# Mutating a minibinder against a GNAT family N-acetyltransferase

The target is a GNAT family N-acetyltransferase from the Rhizobium/Agrobacterium group.

Target sequence: MPIIYRRMTRDEALQSADIIVQAYAKQPWHEEWSTQNAIFRIDELTTTPMCLAVAAFDKERPIGFAFGLPHTSVMGRGIHVAEIAIRPQHQRSGIGSRLLNRLEEEARIMGYVHVWLVSRSTGGVAEYYKSNDYQQSEKLCVYSKKLT

Starting minibinder: MKKEIIRRAIVEFLKKEADKKPSEEEIKKKLKKELKKYFGENADEALKIAMKYLKRFNLLKYFQPRN

Structure prediction before any mutation:
Amino acid sequence: MPIIYRRMTRDEALQSADIIVQAYAKQPWHEEWSTQNAIFRIDELTTTPMCLAVAAFDKERPIGFAFGLPHTSVMGRGIHVAEIAIRPQHQRSGIGSRLLNRLEEEARIMGYVHVWLVSRSTGGVAEYYKSNDYQQSEKLCVYSKKLT
Amino acid sequence: MKKEIIRRAIVEFLKKEADKKPSEEEIKKKLKKELKKYFGENADEALKIAMKYLKRFNLLKYFQPRN
């Protein structure tokens, strides 16, 4: 039974919110997402104009996804990979690479000229992106601030 | 009945009630309250459609124990 990679509908995305909870709880992320926050995340992505959603399906069941948001910069029209996650039992089987490749293909067809994301700087996740021809930034980092 | 409006009501309900493990009766009662905001007197008909949607897309799993 082949894994099918295609665009994901909003209904299918809502069905897939548990993938956020499951995938990000494991290493290297160790994030304890509530189901409520996962639903909030899926809702905000799928209601953002021009959001690009692709997923991997096993017999019509979503097992992984990638969401891309438009991001125009000095380099032109780009895509930010806002979320990419695979159910733990399906990890390390090439699904992540195929999801990323499908998102990039869809973005290329739509006229986007680059893709970027934020991830871990070392370890297996970093090696994964390097093997997909991503260049790691040497001079930029992520800043955050609590507003409470 | 417009499917987008029912989906919106379901999403707002999920945002409030996921992880709280309500009974099916509590789900119907609270979801009807959310649907009444959009459908008024037609909320009972909308509830039937919404419950079918929840089952079709396997969304009832969000009200069950995660372990």
């Amino acid at each position: 039974m082949p894994i099918i990679y295609r665009r994901m509908t909003r209904d299918e995305a809502l069905q897939s919110a548990d993938i956020i909870v499951q995938a990000y709880a494991k290493q290297p992320w160790h994030e304890e997402w509530s189901t409520q926050n996962a639903i909030f995340r899926i809702d905000e992505l799928t209601t953002t104009p021009m959001c690009l959603a692709v997923a991997a399906f096993d017999k019509e069941r979503p097992i992984g996804f990638a969401f891309g948001l438009p991001h125009t910069s000095v380099m032109g029209r780009g895509i930010h990979v806002a979320e990419i996650a695979i159910r733990p039992q399906h990890q390390r089987s090439g699904i992540g690479s195929r999801l990323l490749n499908r998102l990039e293909e869809e973005a290329r067809i739509m006229g986007y000229v680059h893709v970027w994301l934020v991830s871990r700087s070392t370890g297996g996740v970093a090696e994964y992106y390097k093997s997909n021809d991503y260049q790691q930034s040497e001079k930029l980092c992520v800043y955050s601030k609590k507003l409470t | 009945m417009k499917k987008e409006i029912i989906r919106r009501a379901i999403v707002e309900f999920l945002k409030k009630e996921a992880d709280k493990k309500p009974s099916e009766e509590e789900i119907k009662k609270k979801l009807k309250k959310e649907l009444k905001k959009y459908f008024g007197e037609n909320a009972d008909e909308a509830l039937k459609i919404a419950m079918k949607y929840l089952k079709r897309f396997n969304l009832l799993k969000y009200f069950q124990p995660r372990n």

All structures and binding outcomes here are computed predictions, and none has been checked by experiment.

## Candidate 1: D19N

The first parent, or best design so far, is the starting minibinder. Its Asp19, in the loop after helix 1, rests against target Thr35 and hydrogen-bonds to both its side chain and backbone. What D19N produces is much weaker predicted binding. No reliable pose emerges. Asparagine is similar in size but neutral, and trades an acceptor oxygen for a donor group, which probably suits Thr35 less well.

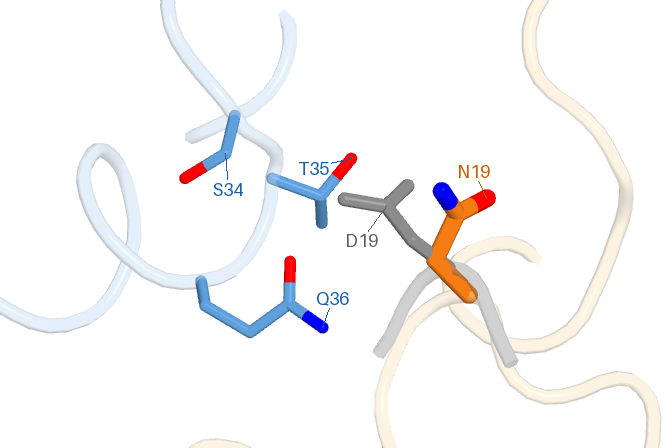
D19N beside target Ser34, Thr35 and Gln36, with the old side chain gray, the new one orange and target residues blue. Only one of the repeated predictions is pictured each time, with dashes for its possible hydrogen bonds; the discussion ignores those that don't recur across predictions.

## Candidate 2: A18L

Binder Ala18, in the same loop, touches target Thr35 and makes a backbone hydrogen bond to Gln36. Grafting A18L onto the parent loosens its predicted grip. Leucine reaches target Thr35, Gln36 and Ile39, but that backbone bond disappears, as do both bonds from binder Asp19 to Thr35. The extra bulk seems to displace the loop.

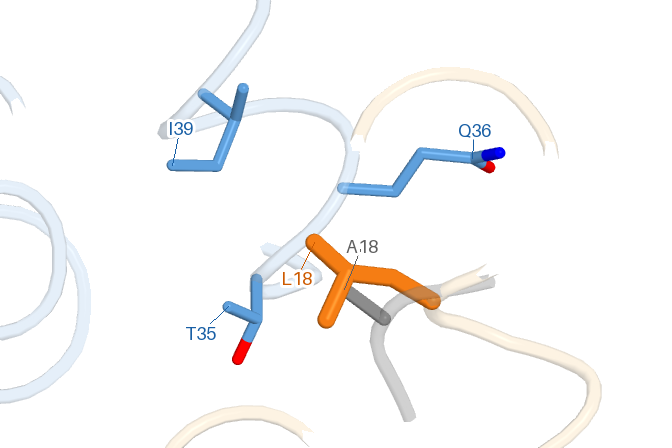
A18L with target Thr35, Gln36 and Ile39.

## Candidate 3: K15I and Y53R

Binder Lys15, on helix 1, lies against target Phe40 and Asp43, forming a salt bridge with the latter. Tyr53, on helix 3, touches and hydrogen-bonds to target Asp11. Carrying K15I and Y53R, the binder is predicted to bind worse than the parent.

Ile15 meets target Ile39 and Phe40 but gives up the salt bridge, while Arg53 forms one with Asp11. Binder Glu4 also pairs with target Arg10, and Asp19 loses its bond to the Thr35 backbone. Either mutation could be responsible for the decline.

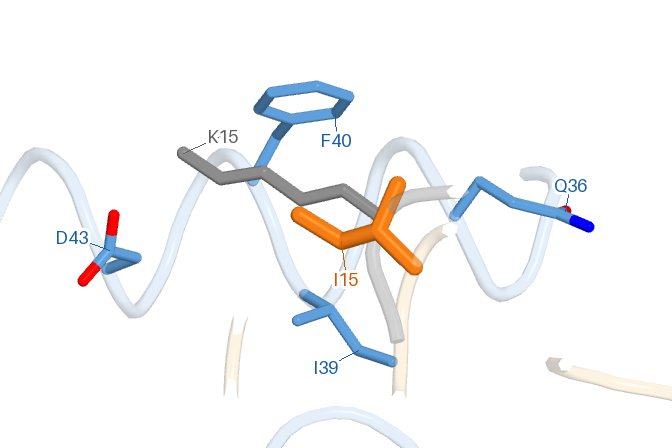
K15I with target Gln36, Ile39, Phe40 and Asp43.

## Candidate 4: A18T

This mutation replaces the binder alanine beside target Thr35 and Gln36. A18T produces far weaker predicted binding, and the model cannot place the binder with confidence. Threonine branches close to the backbone and may distort the loop. Taken with leucine, it suggests that this position has little room to spare.

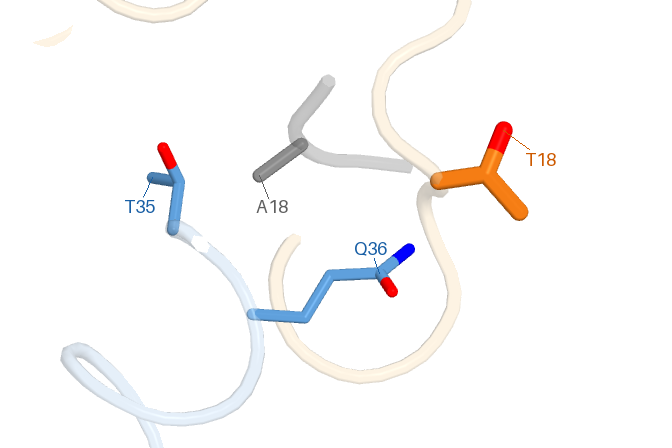
A18T laid onto the parent's pose, beside target Thr35 and Gln36.

## Candidate 5: Y62K

Binder Tyr62, on helix 4, hydrogen-bonds to the backbone of target Leu14, Gln15, Ala17 and Asp18, and nestles against Asp18, Thr35 and Ile39. Introducing Y62K greatly loosens the predicted grip, leaving no dependable pose. A flexible, charged lysine probably cannot replace a rigid ring that both fills space and holds a hydroxyl near the target backbone.

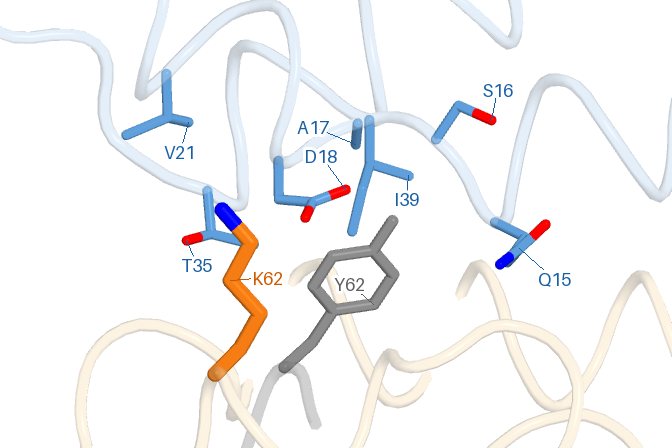
Y62K with target Gln15 through Asp18, Val21, Thr35 and Ile39.

## Candidate 6: K15P

Here the mutation removes the binder lysine that contacts target Phe40 and Asp43. Carrying K15P, the binder is expected to bind far worse than the parent. No convincing complex forms in the model. Proline lacks the backbone NH that a helix needs, so it may deform the end of helix 1 and the loop beyond.

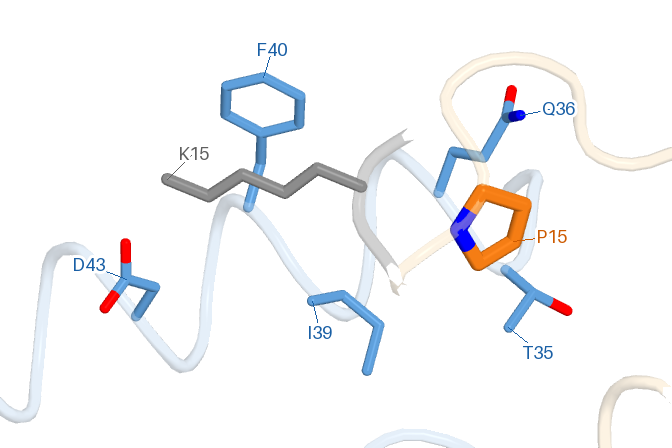
K15P laid onto the parent's pose, with target Thr35, Gln36, Ile39, Phe40 and Asp43.

## Candidate 7: K15I and D19S

Binder Lys15 contacts target Phe40 and Asp43, and binder Asp19 bonds to Thr35. Together, K15I and D19S yield weaker predicted binding. Ile15 again sits against target Ile39 and Phe40, but Ser19 only grazes Gln36, and binder Ala18 loses its backbone bond to that residue. Losing the Thr35 bonds is a plausible cause, consistent with D19N, although serine is not tested alone.

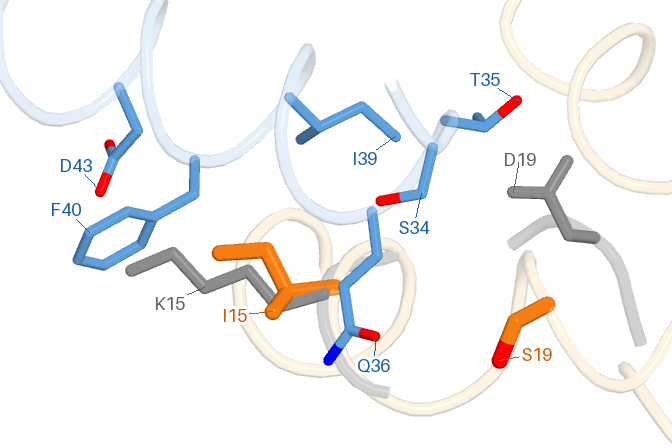
K15I and D19S with target Ser34, Thr35, Gln36, Ile39, Phe40 and Asp43.

## Candidate 8: L54M

Binder Leu54, on helix 3, has no lasting contact with the target. Grafting L54M onto the parent improves its predicted grip, and this candidate becomes the parent. Methionine makes no lasting contact either, so the interface offers no explanation. Its more flexible side chain might fit better within the binder.

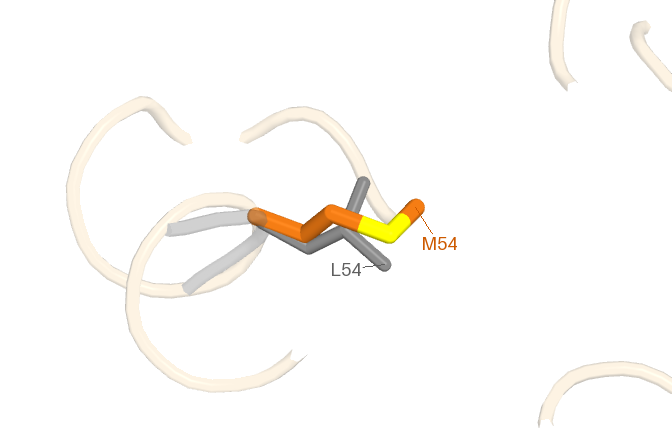
L54M, with no target residue close enough to draw.

## Candidate 9: K16R

Binder Lys16, at the end of helix 1, makes a backbone hydrogen bond to target Gln36. Carrying K16R, the binder is predicted to bind about like the parent, and the mutation is not kept. Arginine preserves both the bond and the positive charge, which likely explains the indifference.

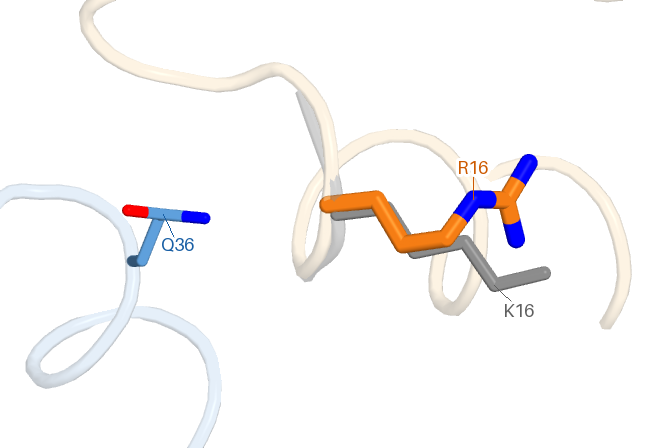
K16R beside target Gln36.

## Candidate 10: K15I and F57Y

In this parent, binder Lys15 has a backbone bond to target Gln36 alongside its Phe40 and Asp43 contacts. Phe57, on helix 3, leans on target Asp11. What K15I and F57Y produce is weaker predicted binding.

Ile15 contacts target Ile39 and Phe40 without the Gln36 bond, and Tyr57 touches target Asp11 and Glu12 but adds no hydrogen bond. Binder Asp19 again loses the Thr35 backbone. That loss may matter, but the two mutations cannot be separated.

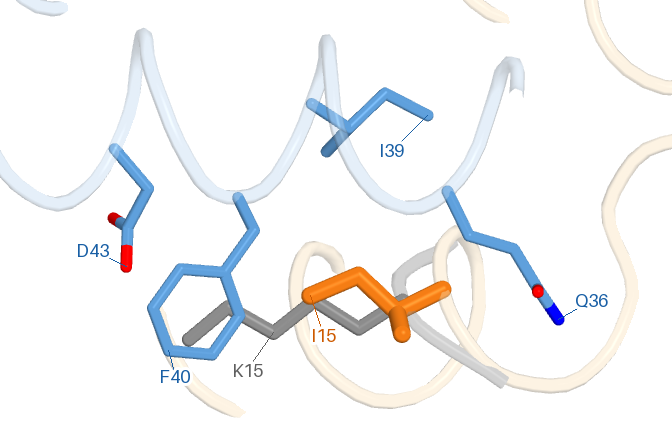
K15I near target Gln36, Ile39, Phe40 and Asp43.

## Candidate 11: K15I and F63V

Binder Lys15 contacts target Gln36, Phe40 and Asp43, while Phe63, on helix 4, makes no persistent target contact. Adding K15I and F63V tightens the predicted grip, and both pass into the new parent.

Ile15 lies against target Ile39 and Phe40, this time keeping the backbone bond to Gln36, and Val63 stays off the interface. Binder Glu12 no longer crowds the like-charged target Asp43, but that also happens in the three earlier K15I pairs, which fare worse. Isoleucine plausibly suits this hydrophobic patch, yet its outcome varies with the accompanying mutation, so the credit belongs to the pair.

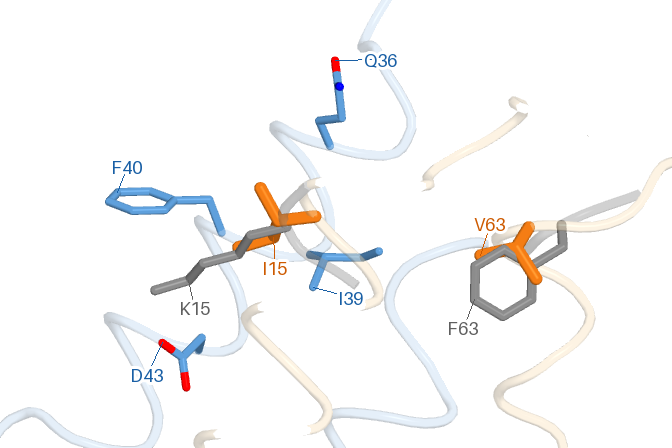
K15I and F63V, with target Gln36, Ile39, Phe40 and Asp43.

## Candidate 12: L14I and Y62M

Binder Leu14, on helix 1, now just brushes target Ile39. Binder Tyr62 bonds to the backbone of target Leu14, Gln15 and Ala17, and touches Ala17, Asp18, Thr35 and Ile39. Carrying L14I and Y62M, the binder is predicted to bind far worse, with no trustworthy pose. Methionine offers neither ring nor hydroxyl, making it the likelier culprit, though L14I may contribute.

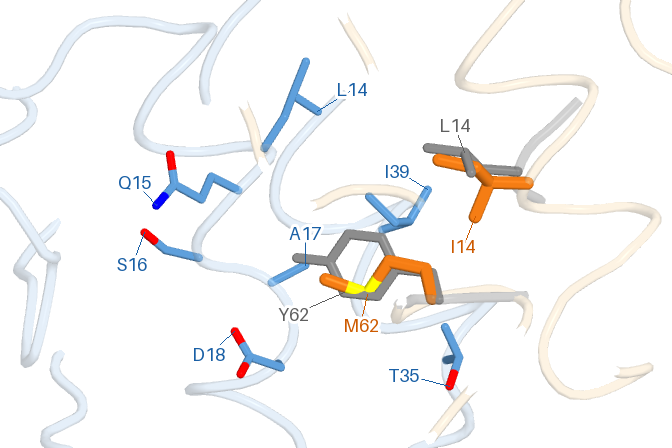
Y62M and L14I with target Leu14 through Asp18, Thr35 and Ile39.

## Candidate 13: Y62R

This mutation changes only binder Tyr62, with its bonds to the target backbone and its packing against Thr35 and Ile39. Y62R produces much weaker predicted binding and no well-defined complex. Arginine can donate hydrogen bonds and target Asp18 is nearby, but complementary charge apparently cannot make up for tyrosine's shape.

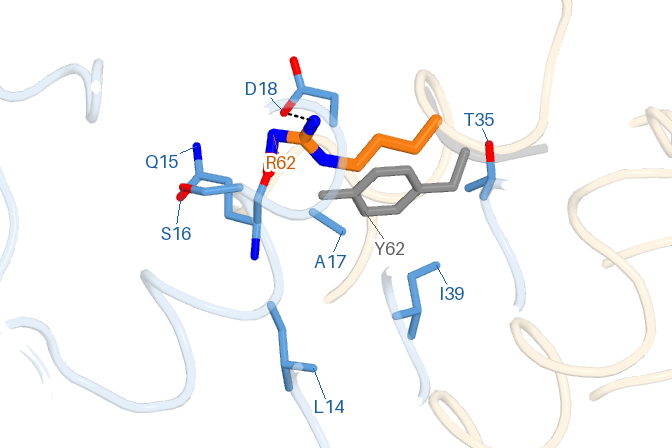
Y62R with target Leu14 through Asp18, Thr35 and Ile39.

## Candidate 14: E34H

Binder Glu34 sits on helix 2, without stable target contacts. Grafting E34H onto the parent strengthens its predicted grip, and the mutation is carried forward. His34 also stays clear of the target, although binder Leu59 picks up contact with target Gln15. The effect is presumably indirect, and the contacts do not reveal how it arises.

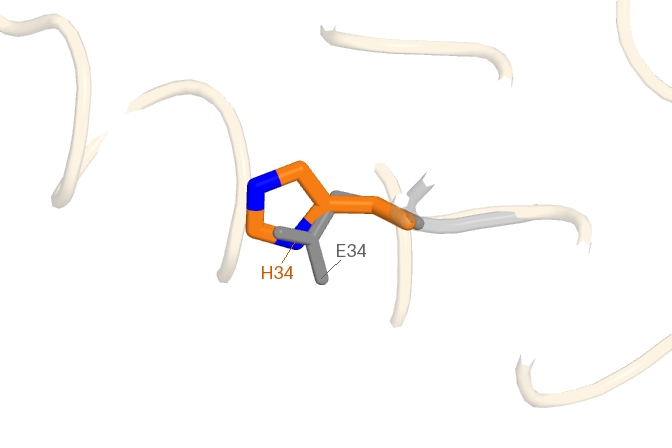
E34H, with no target residue near enough to show.

## Candidate 15: Y62S

Binder Tyr62 still links the target backbone around Gln15 with Thr35 and Ile39. Carrying Y62S, the binder is expected to bind much worse than the parent, and its placement becomes uncertain. Serine keeps a hydroxyl, but probably cannot reach the same backbone atoms or fill the space the ring leaves.

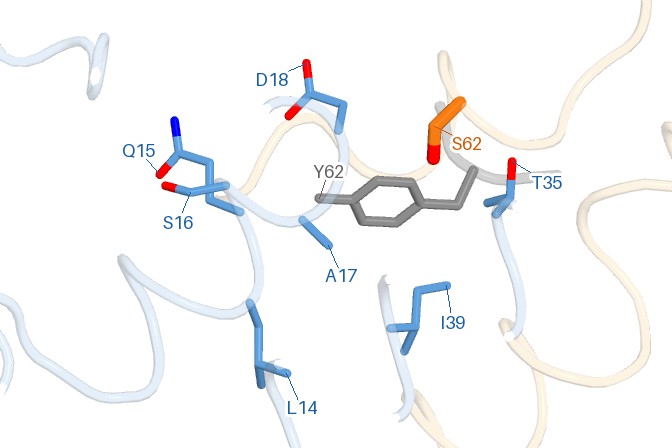
Y62S laid onto the parent's pose, with target Leu14 through Asp18, Thr35 and Ile39.

## Candidate 16: E4D and K61Y

Binder Glu4, on helix 1, packs and forms a salt bridge with target Arg10. Lys61, on helix 4, bonds to the backbone of target Gln15 and pairs with Asp18, though it lies near the like-charged Arg87. E4D with K61Y gives far weaker predicted binding and no credible pose. Aspartate shortens one charged side chain and tyrosine neutralizes the other, so either salt bridge, or both, may be lost.

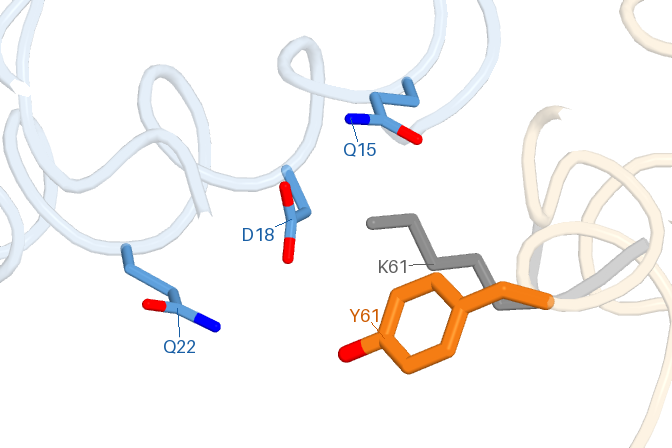
K61Y with target Gln15, Asp18 and Gln22.

## Candidate 17: R8H

Binder Arg8, on helix 1, forms a salt bridge with target Asp43 while sitting near the positive Arg10. Introducing R8H loosens the predicted grip. Histidine, shorter and mostly neutral, holds no lasting target contact. With Lys15 already replaced, this removes the remaining salt bridge to Asp43, which seems to outweigh any relief from repulsion.

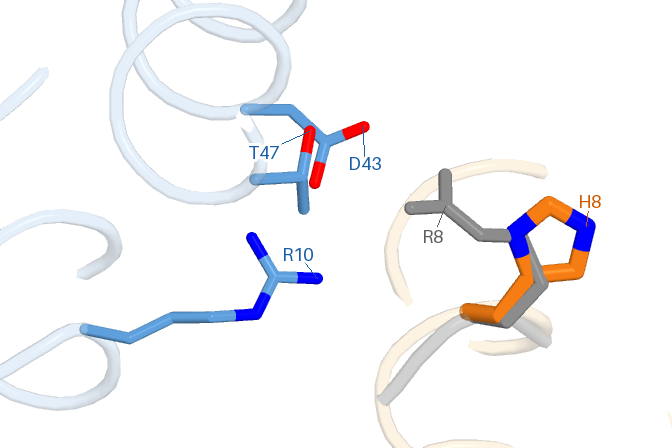
R8H with target Arg10, Asp43 and Thr47.

## Candidate 18: V11D and L59M

Binder Val11, on helix 1, sits against target Leu14 and Asp43, and Leu59, on helix 4, against target Leu14 and Gln15. Carrying V11D and L59M, the binder is predicted to bind far worse, without a settled pose. A carboxylate between a hydrophobic leucine and another carboxylate is the likelier problem, but neither mutation is tested alone.

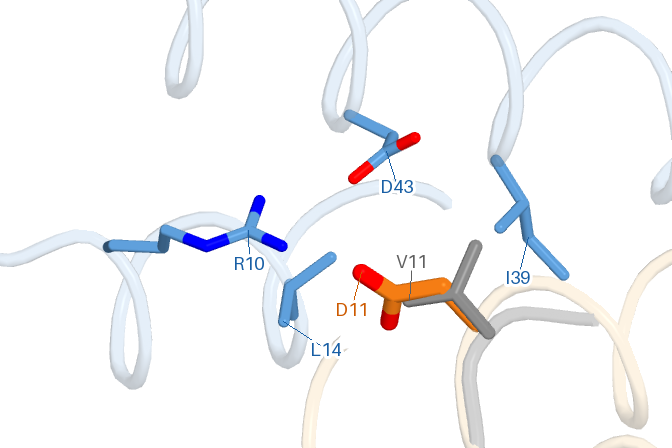
V11D laid onto the parent's pose, with target Arg10, Leu14, Ile39 and Asp43.

## Candidate 19: L59V and P65I

Binder Leu59 covers target Leu14 and Gln15, whereas Pro65, in the terminal loop, has no consistent target contact. What L59V and P65I produce is much weaker predicted binding. The model finds no reliable arrangement. Valine may fall short of the target, or removing proline may alter the binder's tail.

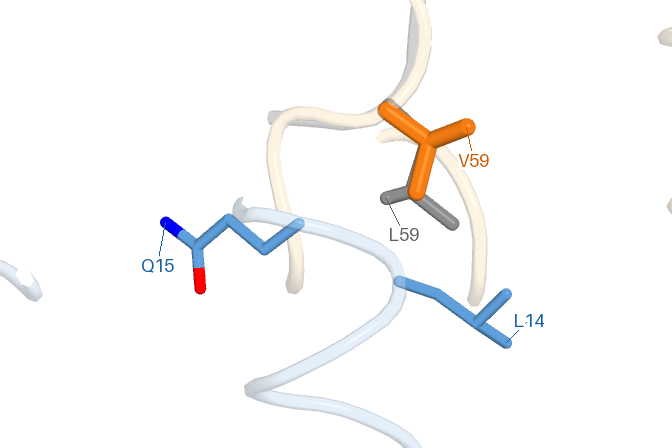
L59V with target Leu14 and Gln15.

## The resulting design

The best design overall is candidate 14, which carries K15I, E34H, L54M and F63V. Its modelled interface is confident, and its predicted binding is far better than that of the starting minibinder.

Final sequence: MKKEIIRRAIVEFLIKEADKKPSEEEIKKKLKKHLKKYFGENADEALKIAMKYMKRFNLLKYVQPRN

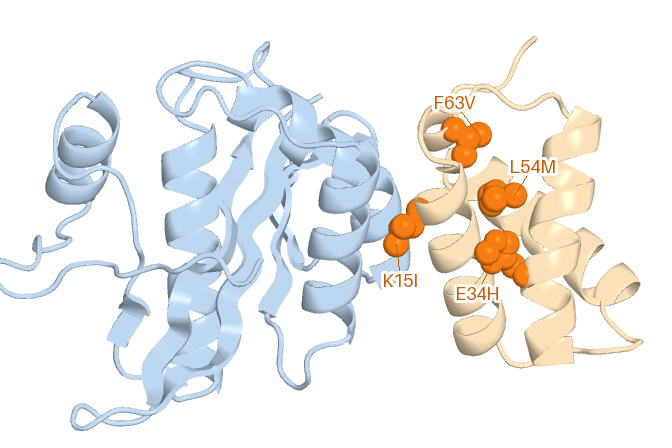
The whole final complex, with the target pale blue, the binder pale orange and side chains that differ from the start as orange spheres.

## What this target wants from a binder

The predictions favor tyrosine at binder position 62, where it bonds to the target backbone and packs against Thr35 and Ile39. They also favor a small alanine at 18 and an aspartate at 19 to engage target Thr35.

The preferred design covers target Leu14 with binder Val11 and Leu59, and target Ile39 and Phe40 with Ile15, which helps only when paired with Val63 among the combinations tried. Around these hydrophobic contacts, binder Arg8 pairs with target Asp43, Glu4 with Arg10, Lys61 with Asp18, and Arg7 with Asp11, which binder Tyr53 and Phe57 also touch. Of these surrounding residues, only Arg8 is tested alone.

The predictions argue against replacing binder Tyr62, Asp19 or Arg8, enlarging Ala18, putting proline at 15 and, less certainly, placing an acid at 11. They favor Met54 and His34 even though neither holds a steady target contact, so positions away from the interface deserve attention too.